Side-chain changes in a nanobody designed against a MerR family regulator

The target was a MerR family transcriptional regulator from Rhodococcus: MATQLEQSTGAFASISEVAAITGLTQDTLRWYEREGMIPTIARGSDRRRRYSERDVRLIELLVKLRTTGMPTSDMQRFAVLLAGGAETHGRRLSLLLEHRERIRAQQARLDDALAALDTKVDHYRALIAGTDDNRT

The starting binder was a nanobody (VHH): QVQLQESGGGLVQAGGSLRLSCAASGSIDGINVMGWYRQAPGKLRELVAAILISGFEEYADSVKGRFTISRDNAKNTVYLQMNSLKAEDTAVYYCNARISVEGSADSYWGQGTQVTVSS

Predicted complex (target, then binder):
């Protein structure tokens, strides 16, 4: 958890700890690094990855963007833009606003699906209640 | 500590081409992104092109189709091929690299190289 890292001020997480925190596999974390979606992670003298608190917060954000359907190319674009500092804030905002609309469309589709499901649930509840009446 | 050295700038006629180079030296482990920014007099510095270690390329809309970024990982060098140059491309071009360090992401900048496009 990010809380454990905060309590340990200056501590670094291992790849297995980050996997537990983020819900990603270790292979997915390595893939993110290889594809440039996160920075190259510093290594200690034992050559193990040392994830900072900031690294973990970035990865947690990336998980949320990815699981809500952000294309990997847009995640790579975001990573490029992060490198640019203040000069790219407007482009980063635009990218996030586009994804926010993608998420809102998903919410609308889920609302529609839930409404249809509730109708079907009500239908079967009525059938069961009629079956119970027939047993009388 | 990262040092960035740009080269390849100069004076060129509109429609011409230039190739910029930026070599990184020093503590270069962990460089994830290298790229080019430019600043014309009286303007804010703007992104021109950048390349991730994976090879993913990003361009400003104003240069798409005319500029190509590439990276030689063995030499830790990034190149910007600038074709079909226009007067509005006149600027100081800065190389940039981003390195992840403990708890922060640091950007490093070159000293800049002048590109002047005459009409």
């Amino acid at each position: 958890m990010a809380t454990q890292l905060e309590q340990s001020t200056g501590a670094f997480a291992s790849i297995s700890e980050v996997a537990a925190i983020t819900g990603l596999t270790q292979d997915t974390l390595r893939w993110y690094e290889r594809e440039g979606m996160i920075p190259t992670i510093a290594r200690g003298s034992d050559r193990r990855r040392r994830y900072s608190e900031r690294d973990v917060r970035l990865i947690e954000l990336l998980v949320k963007l990815r699981t809500t359907g952000m294309p990997t190319s847009d995640m790579q674009r975001f990573a490029v833009l992060l490198a640019g500092g203040a000069e790219t804030h407007g482009r980063r905002l635009s990218l996030l606003l586009e994804h926010r609309e993608r998420i809102r469309a998903q919410q609308a589709r889920l609302d529609d699906a839930l409404a249809a499901l509730d109708t079907k649930v009500d239908h079967y509840r009525a059938l069961i209640a009629g079956t119970d009446d027939n047993r009388t | 500590q990262v040092q960035l050295q740009e080269s390849g700038g100069g004076l060129v006629q509109a429609g011409g081409s230039l190739r910029l180079s930026c070599a990184a030296s020093g503590s270069i482990d962990g460089i994830n992104v290298m790229g080019w920014y430019r600043q014309a007099p009286g303007k804010l510095r703007e992104l021109v092109a950048a390349i991730l270690i994976s090879g993913f390329e990003e361009y400003a809309d104003s240069v798409k189709g005319r500029f190509t970024i590439s990276r030689d990982n063995a030499k830790n060098t990034v190149y910007l091929q600038m074709n079909s140059l226009k007067a509005e491309d006149t600027a100081v071009y800065y190389c940039n690299a981003r390195i992840s360090v403990e708890g922060s992401a640091d950007s490093y900048w070159g000293q800049g190289t002048q590109v002047t496009v005459s009409s």

Residues are numbered sequentially along each chain, without an antibody numbering scheme. All structures and effects described here were predicted by computation and judged at the binding interface, and none was measured.

The site centred on a helical stretch of the target from S73 to R91, together with E35 and G36. From the binder's CDR2, L52 and F56 lay against target Q76 and V80, S54 hydrogen-bonded to the backbone of target E35, and E58 formed salt bridges with target R77 and R91. CDR1 and CDR3 met at target A83, while framework R45 paired with target E87.

Round 1 made the change S54L in CDR2, and predicted binding was much weaker. Serine had both touched target E35 and hydrogen-bonded to its backbone, whereas the leucine variant could not be placed reliably. Losing the hydroxyl and adding bulk were the likely causes.

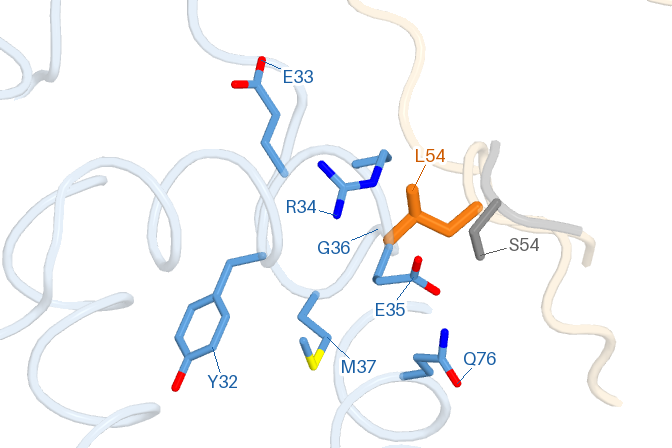
S54L near target E35, G36 and Q76, with the old side chain gray, the new one orange and target residues blue. Throughout, dashed lines are the polar contacts of just the one model drawn; only those that persist from model to model count as bonds in the text.

Round 2 tested F56R in CDR2, which was predicted to be severely damaging. The phenyl ring had rested on target S73, Q76, R77 and V80. No dependable complex emerged with arginine, plausibly because it replaced a nonpolar face with a positive charge beside target R77.

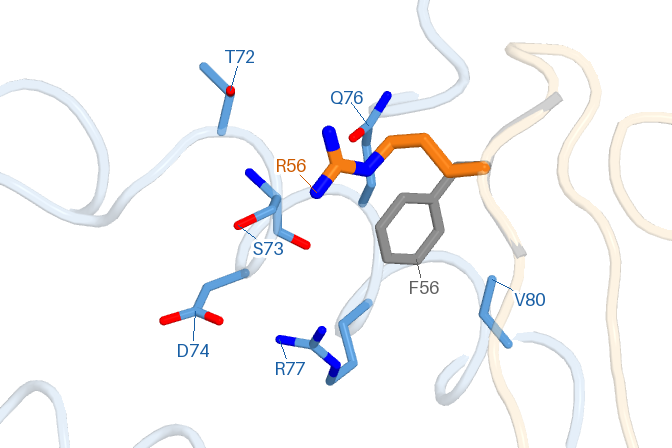
F56R laid onto the earlier pose, beside target S73, Q76, R77 and V80.

In round 3, E102W in CDR3 decreased predicted affinity. Glutamate had contacted target F12, which might seem a good partner for an aromatic ring. The variant's binding mode was uncertain, however, so its contacts offered no explanation.

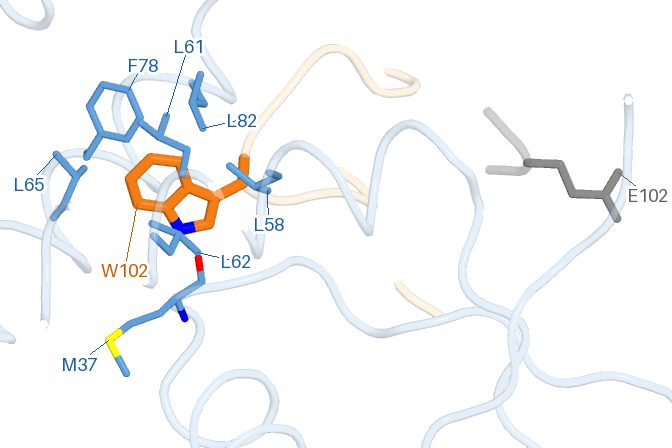
E102W superimposed on the earlier pose, with target M37, L61, F78 and L82 among the residues drawn.

Round 4 introduced F56W, and the modelled interface deteriorated. The loss was smaller than with arginine, although this variant also lacked a clear position on the target. Aromatic character alone seemed insufficient, and the larger indole may have fitted poorly against target Q76 and R77.

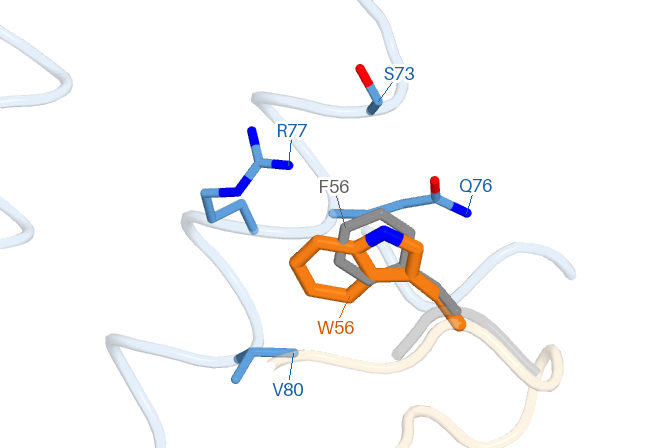
F56W laid onto the earlier pose, near target S73, Q76, R77 and V80.

Round 5 tried S54N, which was predicted to be strongly deleterious. Asparagine can donate a hydrogen bond, as serine had to the backbone of target E35, yet no convincing arrangement resulted. This suggested that size mattered as well as polarity.

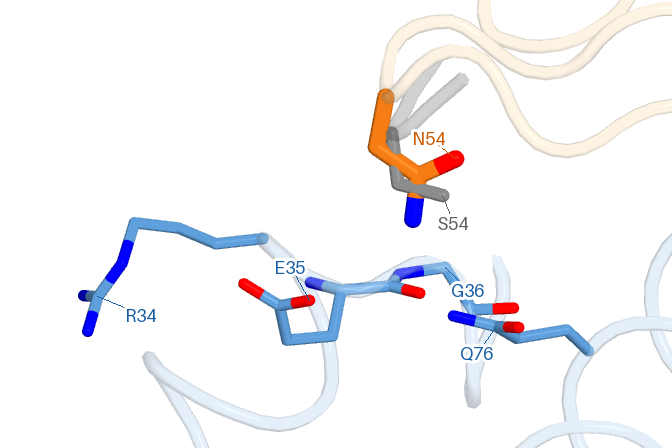
S54N beside target R34, E35, G36 and Q76.

With S54R in round 6, predicted affinity fell sharply. Arginine might in principle have paired with the carboxylate of target E35, but the model settled on no trustworthy complex. Serine's bond had been to the backbone, and a long side chain probably could not reproduce that close approach. The starting design remained the current lead.

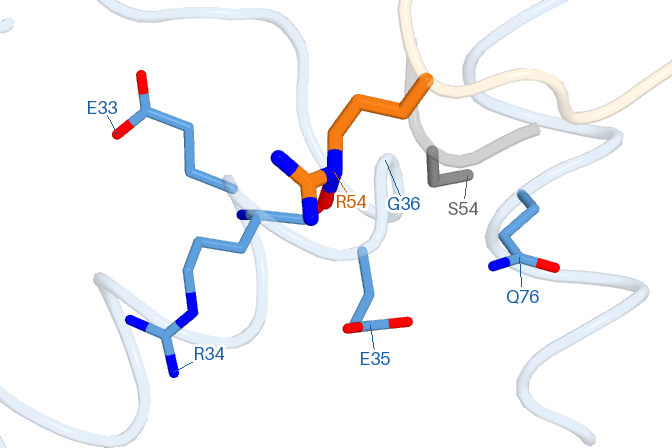
S54R near target E33, R34, E35 and G36.

Round 7 made E57A in CDR2, which was predicted to be beneficial. Neither side chain made steady contact with the target. Elsewhere, framework Y37 gained contacts with target E87 and T88, and framework L47 with target R91, while binder F56 lost touch with target V80. The benefit therefore appeared indirect, perhaps a small shift in how the nanobody sat. E57A was carried forward.

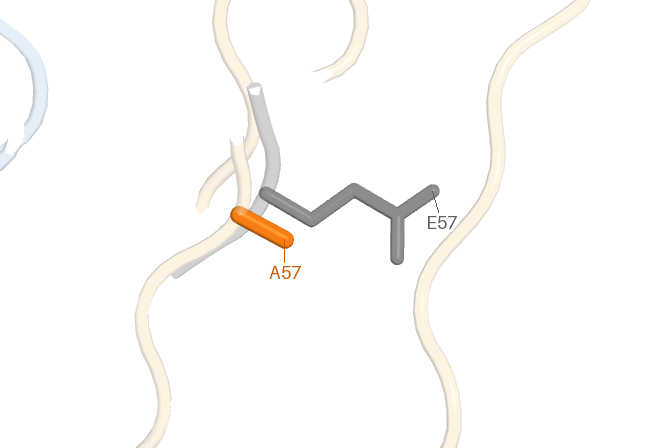
E57A, with no target residue close enough to be drawn.

Round 8 added G103K in CDR3, and predicted binding was stronger. Glycine had only grazed target S52 and R54, and lysine only grazed target F12. However, binder N32 gained a hydrogen bond to the backbone of target G36, and both N32 and binder R98 came to rest on target P39. Replacing a flexible glycine may have favored a loop shape that allowed these contacts. The current lead now carried E57A/G103K.

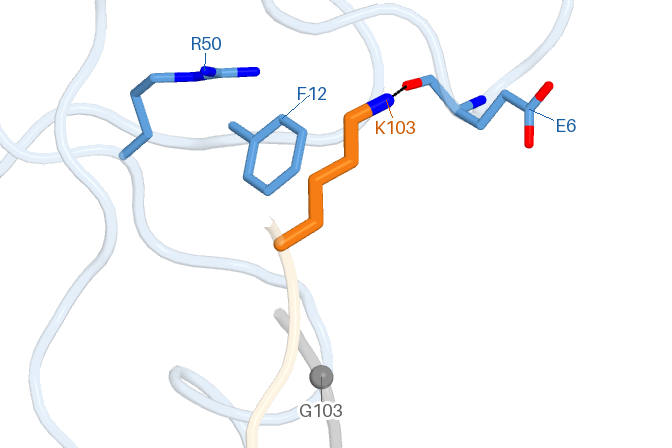
G103K near target E6, F12 and R50, with the old binder laid onto the new pose.

In round 9, F56V was predicted to be highly damaging. In the current lead the ring lay across target Q76, R77 and V80, and with valine the docking became uncertain. A short, branched side chain probably could not cover the same surface.

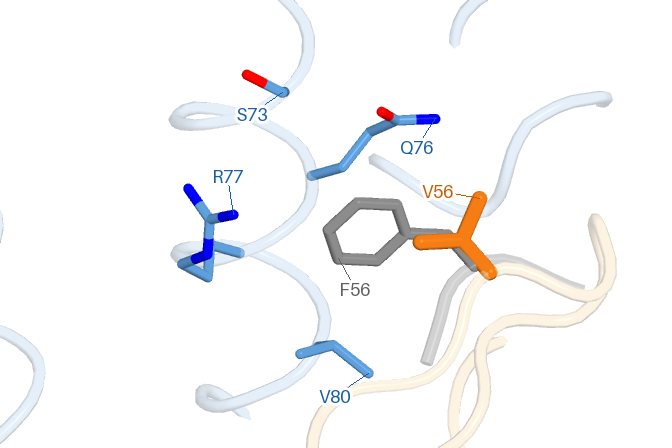
F56V superimposed on the earlier pose, beside target S73, Q76, R77 and V80.

Round 10 tested L52H in CDR2, and the modelled interface deteriorated greatly. Leucine had nestled against target Q76, A79 and V80, whereas histidine yielded no reliable structure of the complex. Its flat, polar ring presumably suited neither the shape nor the chemistry of this largely nonpolar patch.

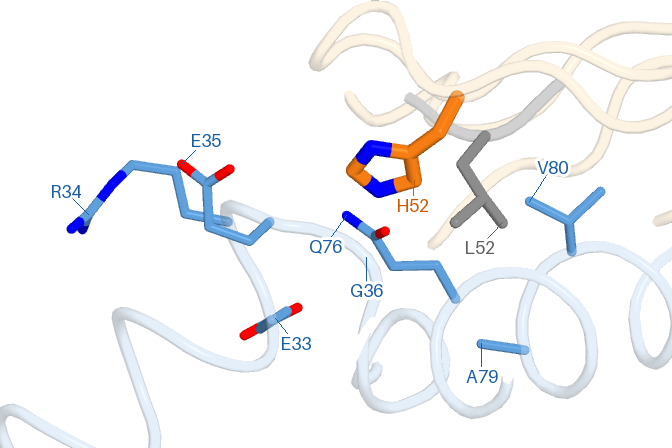
L52H among target E35, G36, Q76, A79 and V80.

Round 11 introduced D29N in CDR1, and predicted affinity increased. Both side chains merely brushed target T40, so the contacts did not explain the gain, although removing a negative charge at the rim may have helped. The current lead became D29N/E57A/G103K.

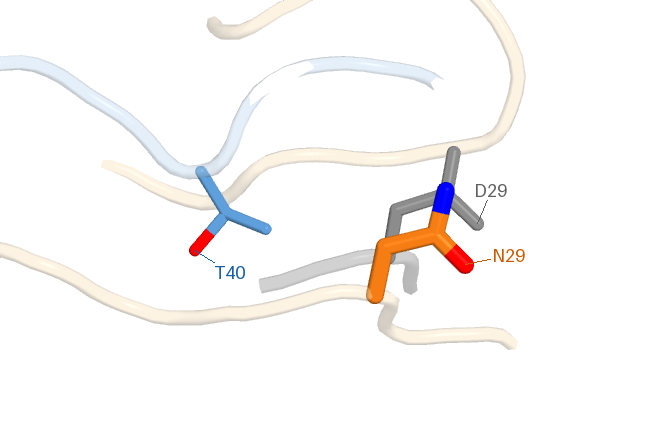
D29N beside target T40.

With E58Y in round 12, predicted binding was far weaker. This CDR2 glutamate had lain against target R77 and V80 and formed a salt bridge with the arginine. The tyrosine variant had no well-defined placement, consistent with a need for that charge pair, though added bulk could also have contributed.

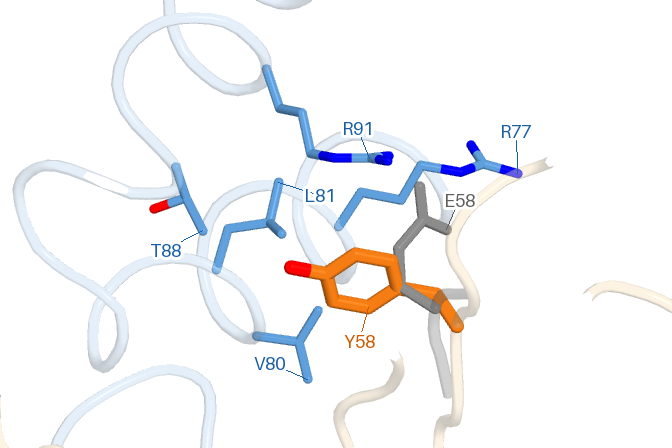
E58Y laid onto the earlier pose, near target R77, V80 and R91.

Round 13 tried L52I, which was predicted to be strongly deleterious. Isoleucine kept the contacts with target Q76 and V80 but lost A79. Binder N32 also lost its hydrogen bond to target G36 and its packing against G36 and I38. New backbone hydrogen bonds, from binder N32 to target T40 and from binder K103 to target R43, did not compensate. Together with the histidine result, this implied that leucine's shape mattered as well as its hydrophobicity.

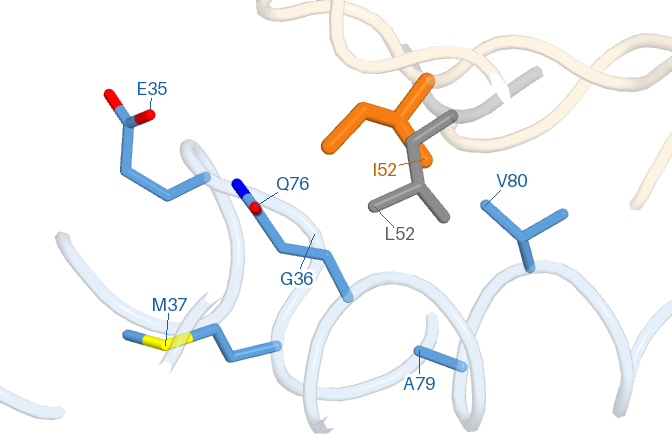
L52I near target G36, Q76, A79 and V80.

Round 14 repeated S54N on the current lead, and predicted affinity dropped steeply. This time asparagine touched target E35 and hydrogen-bonded to it, but serine's bond to the backbone was gone. A different bond to the same residue was apparently no substitute.

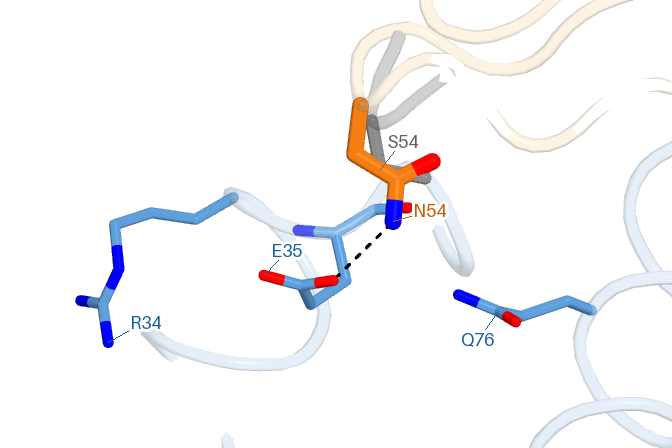
S54N beside target R34, E35 and Q76.

In round 15, D106E in CDR3 was predicted to be neutral. Aspartate had made no consistent contact, and the longer glutamate only just reached target R54, probably too loosely for a useful charge pair. The change was not kept.

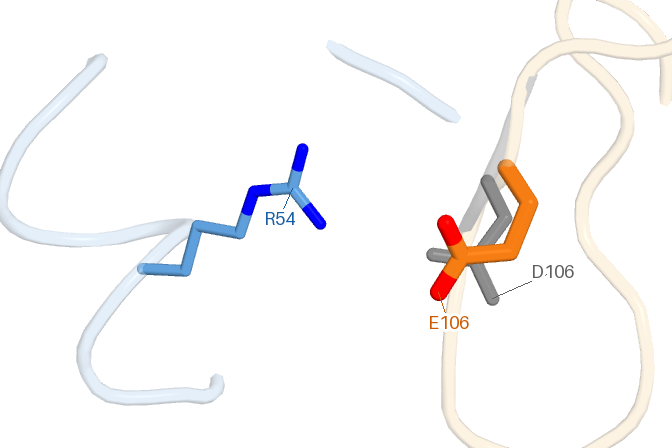
D106E near target R54.

Round 16 made N32E in CDR1, and the modelled interface deteriorated severely. Asparagine had fitted against target G36, I38 and P39 and bonded to the G36 backbone, while the glutamate variant could not be positioned with confidence. A carboxylate cannot donate a hydrogen bond to a backbone carbonyl and is costly to bury, which may explain the loss.

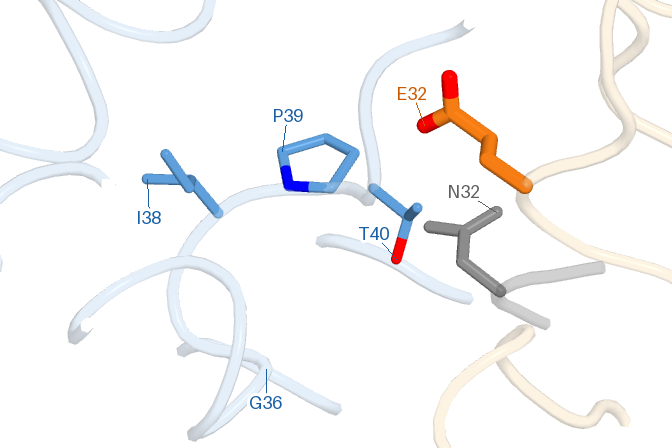
N32E beside target G36, I38, P39 and T40.

Round 17 tested S100T in CDR3, which was predicted to be tolerated, with no clear gain. Both residues touched target T40 and hydrogen-bonded to its backbone, so the extra methyl group seemed to matter little. The current lead kept serine.

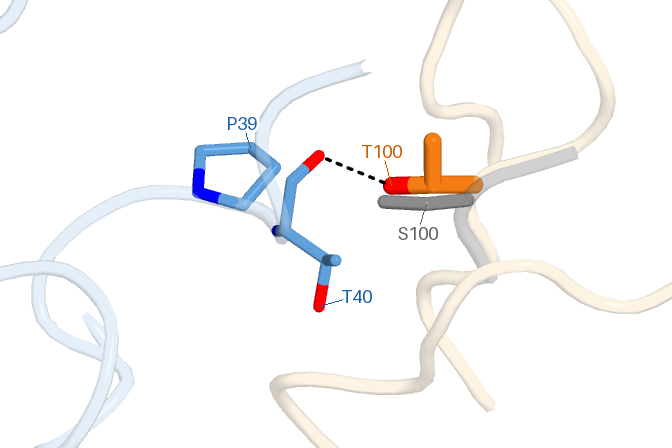
S100T next to target P39 and T40.

The best design overall carried D29N/E57A/G103K, and had a confidently modelled interface and much stronger predicted binding than the start: QVQLQESGGGLVQAGGSLRLSCAASGSINGINVMGWYRQAPGKLRELVAAILISGFAEYADSVKGRFTISRDNAKNTVYLQMNSLKAEDTAVYYCNARISVEKSADSYWGQGTQVTVSS

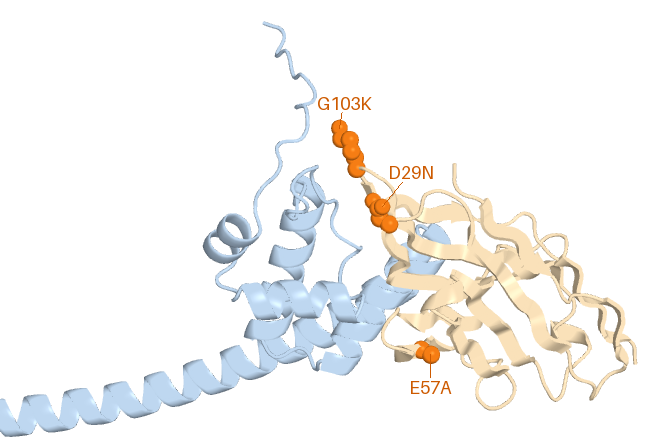
The final complex, with the target pale blue, the binder pale orange and the side chains changed by D29N/E57A/G103K as orange spheres.

Against this target, the predictions favored a closely fitted CDR2: leucine at 52 for target Q76, A79 and V80, a small hydroxyl at 54 for the backbone of target E35, phenylalanine at 56 over target Q76 and R77, and a carboxylate at 58 for target R77. Along the target's G36 to T40 stretch, they favored an amide at binder position 32 and accepted serine or threonine at 100. Binder V33, N96, R98 and S107 surrounded target A83, and framework Y37, R45, L47 and W109 engaged target G84 to R91, although none of these positions was varied.

The changes to avoid were larger side chains at binder position 54, even similar replacements at 52 and 56, an acid at 32, and aromatic rings in place of the glutamates at 58 and 102. The predicted gains came from positions with little or no direct contact, where an acid was removed or a glycine became lysine while the central side chains were left intact.